# Fitting a nanobody to an acetyltransferase surface

This site on an acetyltransferase from Pseudomonadota mixes charged, polar and hydrophobic side chains across loops and helices. A binder has to cover the nonpolar patches while replacing the hydrogen bonds that polar groups would otherwise make with water. All structures and outcomes described here were computed rather than measured.

Target sequence: MKSLLLLGGGGHCHACIDVIEAEAMYRIAGIIQPPADGMESILGYQILGSDEDLPSLLTQIPLALITVGQIKSPETRKRLFSIIKKNGGQLPVVKSPDAYCSRHATLGEGTILMHGSLINANACIGENCIINSHALIEHDARVAAHCHVSTGARINGGVSISEGCFIGSGAVIREGVEIGSGAIIGAGQIVMRDVPSGQIVRHRYD

Starting nanobody sequence: QVQLQESGGGLVQAGGSLRLSCAASGSSIKDLNVGWYRQAPGKQREFVAISLVDIEVTAGSVKGRFTISRDNAKNTVYLQMNSLEPEDTAVYYCNVNKDKENYWGQGTQVTVSA

Folding the sequences together gives this model.
């Protein structure tokens, strides 16, 4: 069983740990994050250092998963991905045993499929994505690198999501819609037409 | 409940060697991750090395100089410290995580003189 280094120790890391333990393909070596008062372990796993220690640690533990979450910006996850690759590290795909991934779909390096997610035929998911619990990625959809498709989101057939997007919990993206890079789709939104790069789509309660 | 006792610290000249021991009781360490951390005066505690059941990992600052090993029959983990430098002066702590609880020893002082 190969050892896996986790980058980031917040709440998303807790959820990732549960998926990794359920998949049972990797032994968690430890967690990388900045020092914090009173935090010496996370769910029984030790902190092995911070980002500065990655070059040395990756020579000893070449497999890593980014366990930092993503809501407003992909930049932290993108930076960590670059550091891992620059230092010769590899990011396996991690899949919950409760996720369904069609054998006709493709998944990029470092992407995680959380519990109950479904990736349908001919879907293409890029690198370093979070496909969160109960998210649905329908046939022929494309999700580019560094995206977070959040809990229960429905990405309908043929949808195209560009790099660095956040698709909020329970959002529904109509078949064939194109979402521009860096867009943020709020929870529960129903998106019926293309979204420009960088746009934030949310409820108008203010 | 795990109890940890460090030993082997002391005063040593730069370039010298020391071997620290961490004896565990109350639980077998056979299937546990056992680590070494250190804290110098005025600094935060930092990772030194960890024995993960089947693999040993060391911090970059001590790579090539420090080696962690374990003896499951004696329920003990060792830290061999070679080519010691004054910057290695610190209190060294043994640590284990078991059942989501974090156990630490009392620490052993290592002082490296120029």
């Amino acid at each position: 069983m190969k050892s896996l280094l986790l980058l980031g120790g917040g709440g998303h890391c807790h959820a990732c740990i549960d998926v990794i333990e359920a998949e049972a393909m990797y032994r968690i070596a430890g967690i990388i994050q900045p020092p914090a008062d009173g935090m010496e372990s996370i769910l029984g796993y030790q902190i092995l250092g911070s980002d500065e220690d990655l070059p040395s640690l990756l020579t000893q533990i070449p497999l890593a998963l980014i366990t930092v979450g993503q809501i407003k910006s992909p930049e932290t996850r993108k930076r960590l991905f670059s550091i891992i690759k620059k230092n010769g590290g590899q990011l396996p795909v991690v899949k919950s045993p409760d996720a369904y991934c069609s054998r006709h779909a493709t998944l990029g390096e470092g992407t995680i499929l959380m519990h109950g997610s479904l990736i349908n035929a001919n879907a293409c998911i890029g690198e370093n994505c979070i496909i969160n619990s109960h998210a649905l990625i329908e046939h022929d959809a494309r999700v580019a690198a560094h995206c977070h498709v959040s809990t229960g989101a429905r990405i309908n057939g043929g949808v195209s999501i560009s790099e660095g997007c956040f698709i909020g919990s329970g959002a529904v993206i109509r078949e064939g819609v194109e979402i521009g890079s860096g867009a943020i789709i709020g929870a529960g939104q129903i998106v019926m037409r293309d979204v420009p790069s960088g746009q934030i789509v949310r409820h108008r309660y203010d | 409940q795990v109890q940890l006792q460090e030993s082997g610290g002391g005063l040593v000249q730069a370039g010298g060697s020391l071997r620290l021991s961490c004896a565990a009781s109350g639980s077998s360490i056979k299937d546990l991750n056992v680590g070494w951390y250190r804290q110098a005066p005025g600094k935060q505690r930092e990772f030194v090395a960890i024995s993960l059941v089947d693999i040993e990992v060391t911090a970059g600052s001590v790579k090539g100089r420090f080696t962690i090993s374990r003896d499951n029959a004696k329920n003990t983990v060792y830290l061999q410290m070679n080519s010691l430098e004054p910057e290695d002066t610190a209190v060294y702590y043994c640590n284990v995580n078991k059942d989501k609880e974090n156990y630490w020893g009392q620490g052993t002082q290592v002082t490296v003189s120029a």

Numbering runs sequentially along each chain and follows no antibody scheme. Residues belong to the binder unless marked as the target's. Each trial was built on and compared with the reference, the best design up to that point.

## 1. Positions 52 and 58

Changing L to Y at position 52 and T to S at position 58, both in CDR2, made binding far less likely, by the model. L52 had rested against target A29, and T58 had made a backbone hydrogen bond to target Q60. The variant could not be placed reliably, leaving the cause unclear.

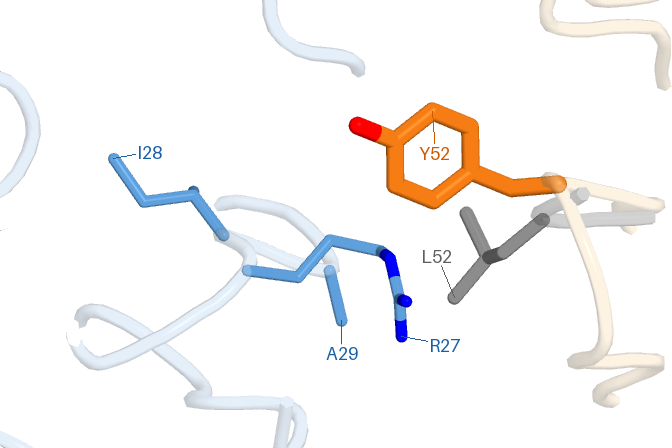
L to Y at position 52, with the old side chain gray, the new one orange, and target R27, I28 and A29 blue. These views use one predicted model apiece and draw its polar contacts as dashes; the description keeps to bonds found in a majority of the models.

## 2. Position 102

With N to G at position 102, in CDR3, the modelled interface improved, and this design became the reference. N102 had only grazed target E40, and glycine made no lasting contact. Framework G60 lost its backbone hydrogen bond to target S56, so the contacts did not explain the gain.

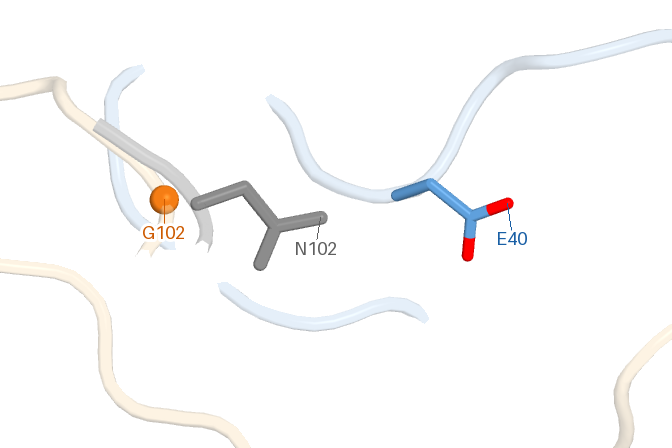
N to G at position 102, beside target E40.

## 3. Position 33

N to D at position 33, in CDR1, was predicted to destabilize the complex. Aspartate kept the backbone hydrogen bond to target Q46 and added a salt bridge to target R27, while framework Y37 switched from packing against target Q46 to hydrogen bonding with it. Stripping water from the carboxylate may have cost more than the bridge returned.

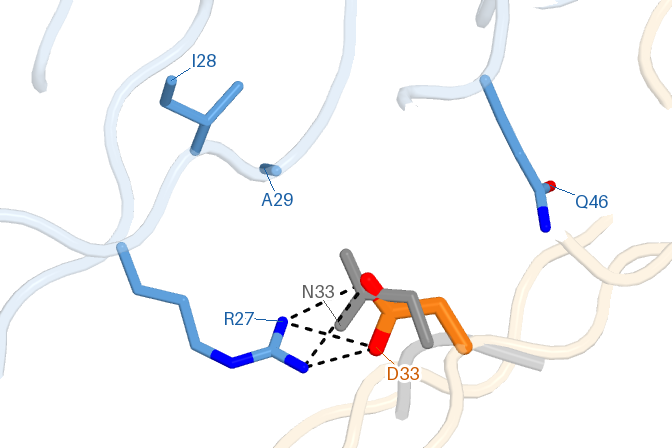
N to D at position 33, with target R27 and Q46.

## 4. Positions 33 and 57

After N to S at position 33 and V to F at position 57, in CDR2, the modelled interface deteriorated sharply. Serine preserved the backbone bond to target Q46. V57 had lain against target Q60 and I61, but phenylalanine met target S56 and L57 instead, and T58 lost its backbone bond to target Q60. The ring may have displaced this segment, though neither change was isolated.

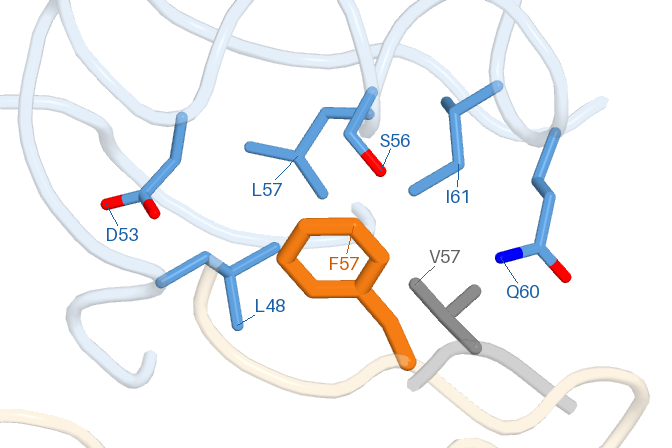
V to F at position 57, among target S56, L57, Q60 and I61.

## 5. Positions 57 and 95

V to Y at position 57 with N to T at position 95, in CDR3, was predicted to destabilize the complex severely. The original residues had supplied packing against target Q60 and I61 and a hydrogen bond to target Q46, respectively. No dependable bound structure emerged to show what replaced them.

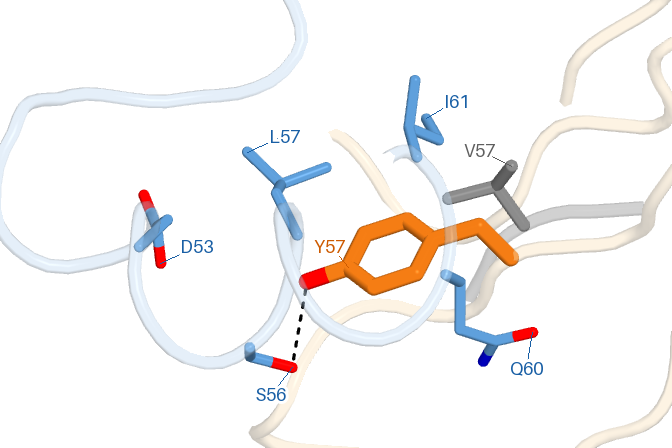
V to Y at position 57, near target Q60 and I61.

## 6. Positions 32, 53 and 54

The model rated binding much less likely with L to Y at position 32, V to L at position 53 and D to N at position 54. CDR1 position 32 still lacked a stable contact. In CDR2, position 53 still leaned on target R27 and position 54 still hydrogen bonded to target S3. The harm may have been indirect: N95 lost its bond to target Q46, and framework W104 its packing against target E40.

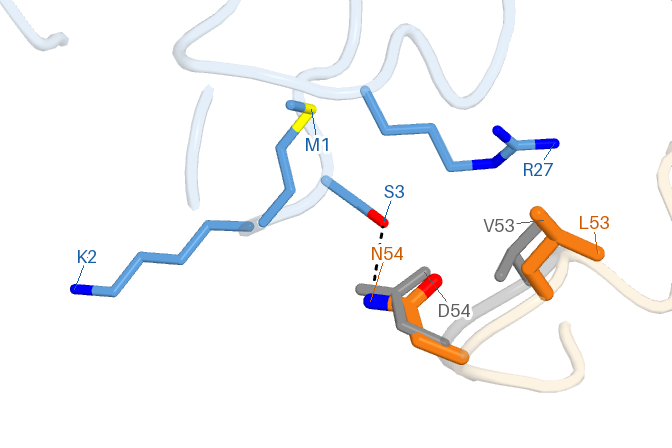
D to N at position 54 and V to L at position 53, with target S3 and R27.

## 7. Positions 53 and 102

V to P at position 53 and G to D at position 102 were together predicted to stabilize the complex, and both were carried forward. Proline kept the packing against target R27, and aspartate, unlike glycine, hydrogen bonded to the side chain and backbone of target S41. Those bonds, or a stiffer CDR2, may have outweighed contacts lost elsewhere with target E40, G44 and Q46.

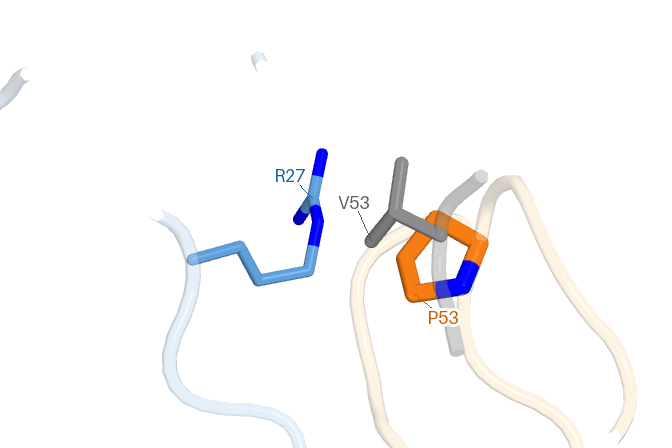
V to P at position 53, beside target R27.

## 8. Positions 52 and 97

With L to V at position 52 and N to H at position 97, in CDR3, the modelled interface deteriorated greatly. Valine touched target R27 as well as A29. Histidine traded asparagine's hydrogen bond to target S41 for one to the backbone of target G44 and reached target Y45, while D102 lost its bond to the target S41 backbone. The ring may have unsettled CDR3, but valine could also have been responsible.

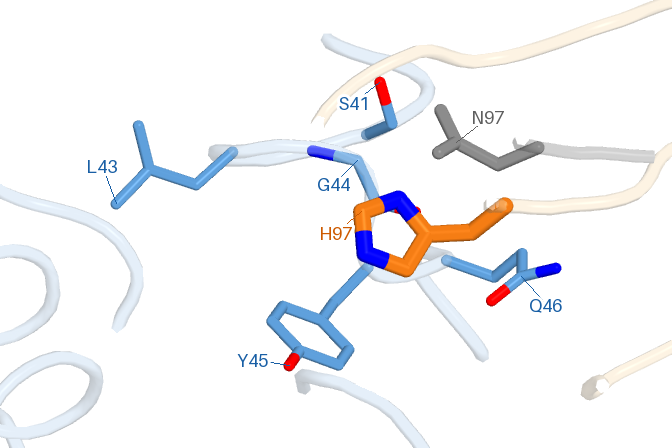
N to H at position 97, with target S41, G44 and Y45.

## 9. Position 33

N to D at position 33, repeated on the newer reference, left the design far less likely to bind, by the model. The salt bridge to target R27 formed again and K100 met target L43, but N97 lost its bond to target S41. Both attempts suggested that a negative charge suited this position poorly.

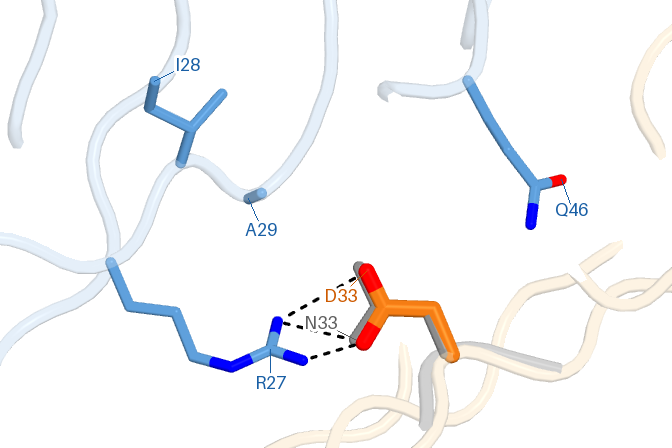
N to D at position 33, near target R27, A29 and Q46.

## 10. Positions 33, 55 and 97

Combining N to S at position 33, I to G at position 55 and N to F at position 97 was predicted to destabilize the complex strongly. N33 had bonded through its backbone to target Q46, I55 in CDR2 had brushed target S3 and Q60, and N97 had engaged target S41 and G44. The variant's placement was too uncertain to suggest which change mattered.

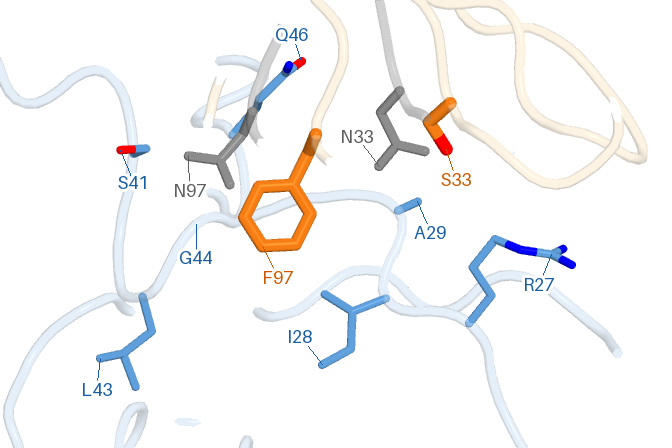
N to F at position 97 and N to S at position 33, with target S41, G44 and Q46.

## 11. Positions 55 and 58

I to T at position 55 and T to V at position 58 left the modelled interface about as good as before, and neither was kept. Position 55 stayed peripheral, skimming target S3. Valine retained the bond to target Q60, which used the binder's backbone and needed no hydroxyl.

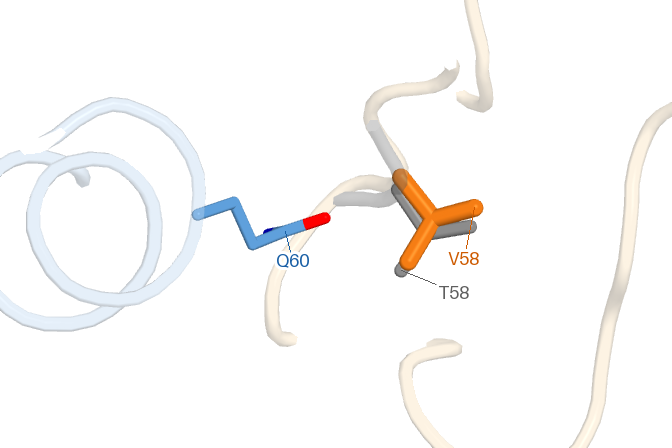
T to V at position 58, beside target Q60.

## 12. Position 95

On its own, N to T at position 95 made binding less likely, by the model. Threonine, probably too short, lost the hydrogen bond to target Q46. Bonds from N33 to target Q46, N97 to target S41 and D102 to the target S41 backbone also disappeared, suggesting that N95 supported a wider polar network.

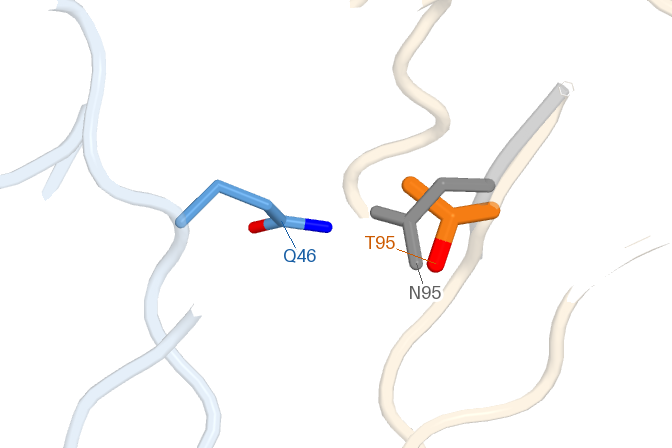
N to T at position 95, beside target Q46.

## 13. Positions 52 and 59

Following L to I at position 52 and A to T at position 59, both in CDR2, the modelled interface deteriorated markedly. Position 59 remained in faint contact with target S56. Isoleucine, like valine earlier, touched target R27 as well as A29, and D102 again lost its bond to the target S41 backbone. Branching near the backbone may fit position 52 poorly, although it was never tested alone.

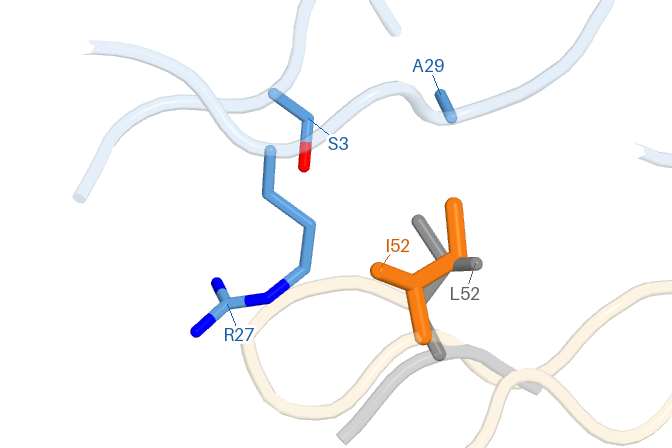
L to I at position 52, with target S3, R27 and A29.

## 14. Positions 55, 58 and 97

I to L at position 55, T to Y at position 58 and N to V at position 97 made binding more likely, by the model, giving a new reference. Leucine stayed peripheral, tyrosine kept the backbone bond to target Q60, and framework K63 gained packing there. Valine gave up the hydrogen bond to target S41 but nestled against target S41, G44 and Q46. Added packing plausibly offset D102 approaching the like-charged target E40, though no single change could be credited.

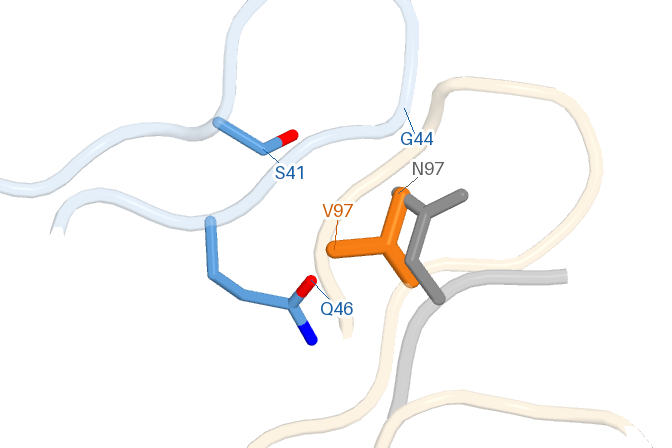
N to V at position 97, among target S41, G44 and Q46.

## 15. Position 100

K to L at position 100, in CDR3, made little difference to predicted stability and was not retained. Both residues lay against target L43, suggesting that lysine's hydrocarbon stem already served this contact.

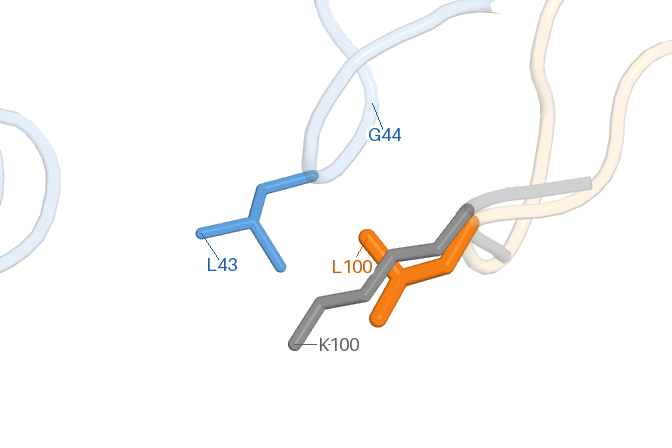
K to L at position 100, near target L43 and G44.

## 16. Position 54

With D to E at position 54, the model found binding about equally likely, and the reference stood. The longer glutamate lost the salt bridge to target R27 and merely grazed it, implying that the bridge contributed little.

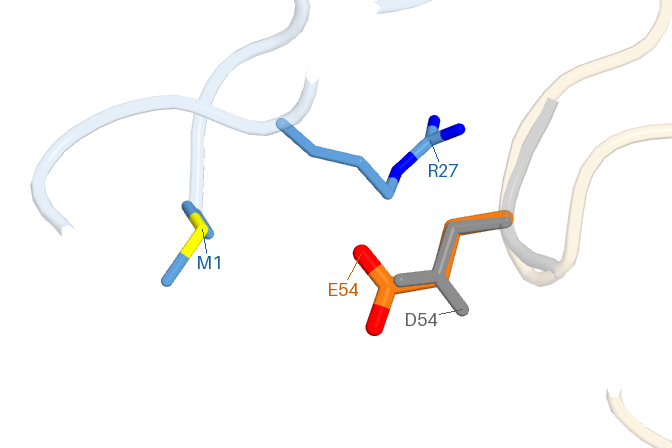
D to E at position 54, with target M1 and R27.

## 17. Positions 54 and 95

D to G at position 54 with N to R at position 95 was predicted to destabilize the complex. Glycine dropped the salt bridge to target R27, and arginine lay against target Q46 without asparagine's hydrogen bond. Trials 12 and 16 pointed to position 95 as the likelier cause, though glycine may also have loosened CDR2.

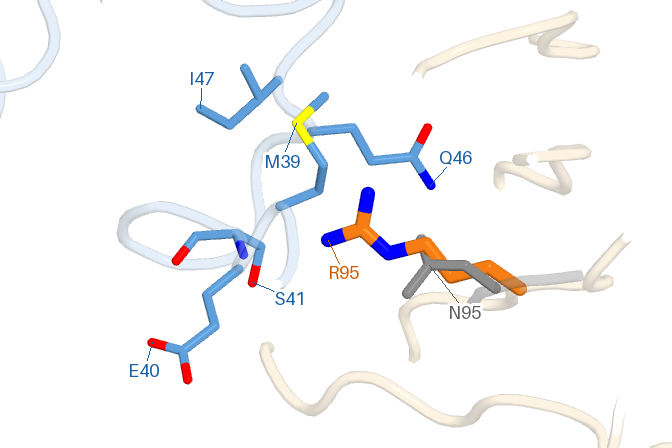
N to R at position 95, near target E40, S41 and Q46.

## The final design and what the target wants

The best design came from trial 14 and was, by the model, far more likely to bind than the start, with a confidently predicted interface. Its new residues were P53, L55, Y58, V97 and D102.

Final sequence: QVQLQESGGGLVQAGGSLRLSCAASGSSIKDLNVGWYRQAPGKQREFVAISLPDLEVYAGSVKGRFTISRDNAKNTVYLQMNSLEPEDTAVYYCNVVKDKEDYWGQGTQVTVSA

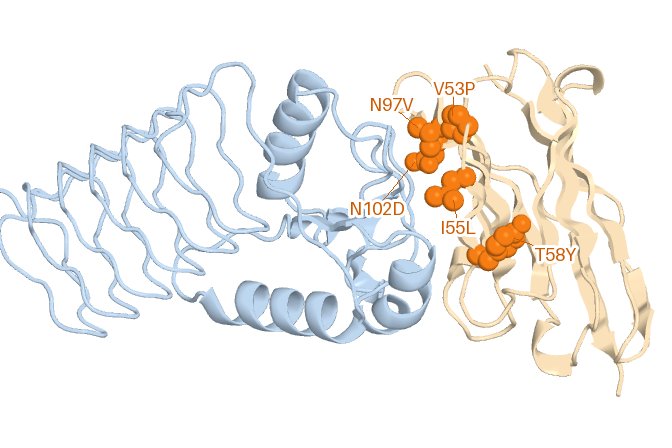
The final complex, with the target pale blue, the binder pale orange and side chains that differ from the start as orange spheres.

The predictions favored neutral amides around target Q46: N33 bonding through its backbone and N95 through its side chain. Single changes supported both choices. Nearby, the unvaried Y37, F47 and I50 covered target M39 and Q46 to L48.

Evidence from combined changes favored moderately sized nonpolar residues: L52 against target A29, P53 against target R27, V57 against target Q60 and I61, and V97 against target S41, G44 and Q46. It also favored a hydrogen bond acceptor at position 102 for target S41. Positions 55, 58 and 100 tolerated varied side chains, and position 54 accepted either acid.

The predictions argued against aspartate at position 33, despite its salt bridge, and against losing the amide at position 95. Less directly, they disfavored aromatic rings at positions 52, 57 and 97, and valine or isoleucine at position 52.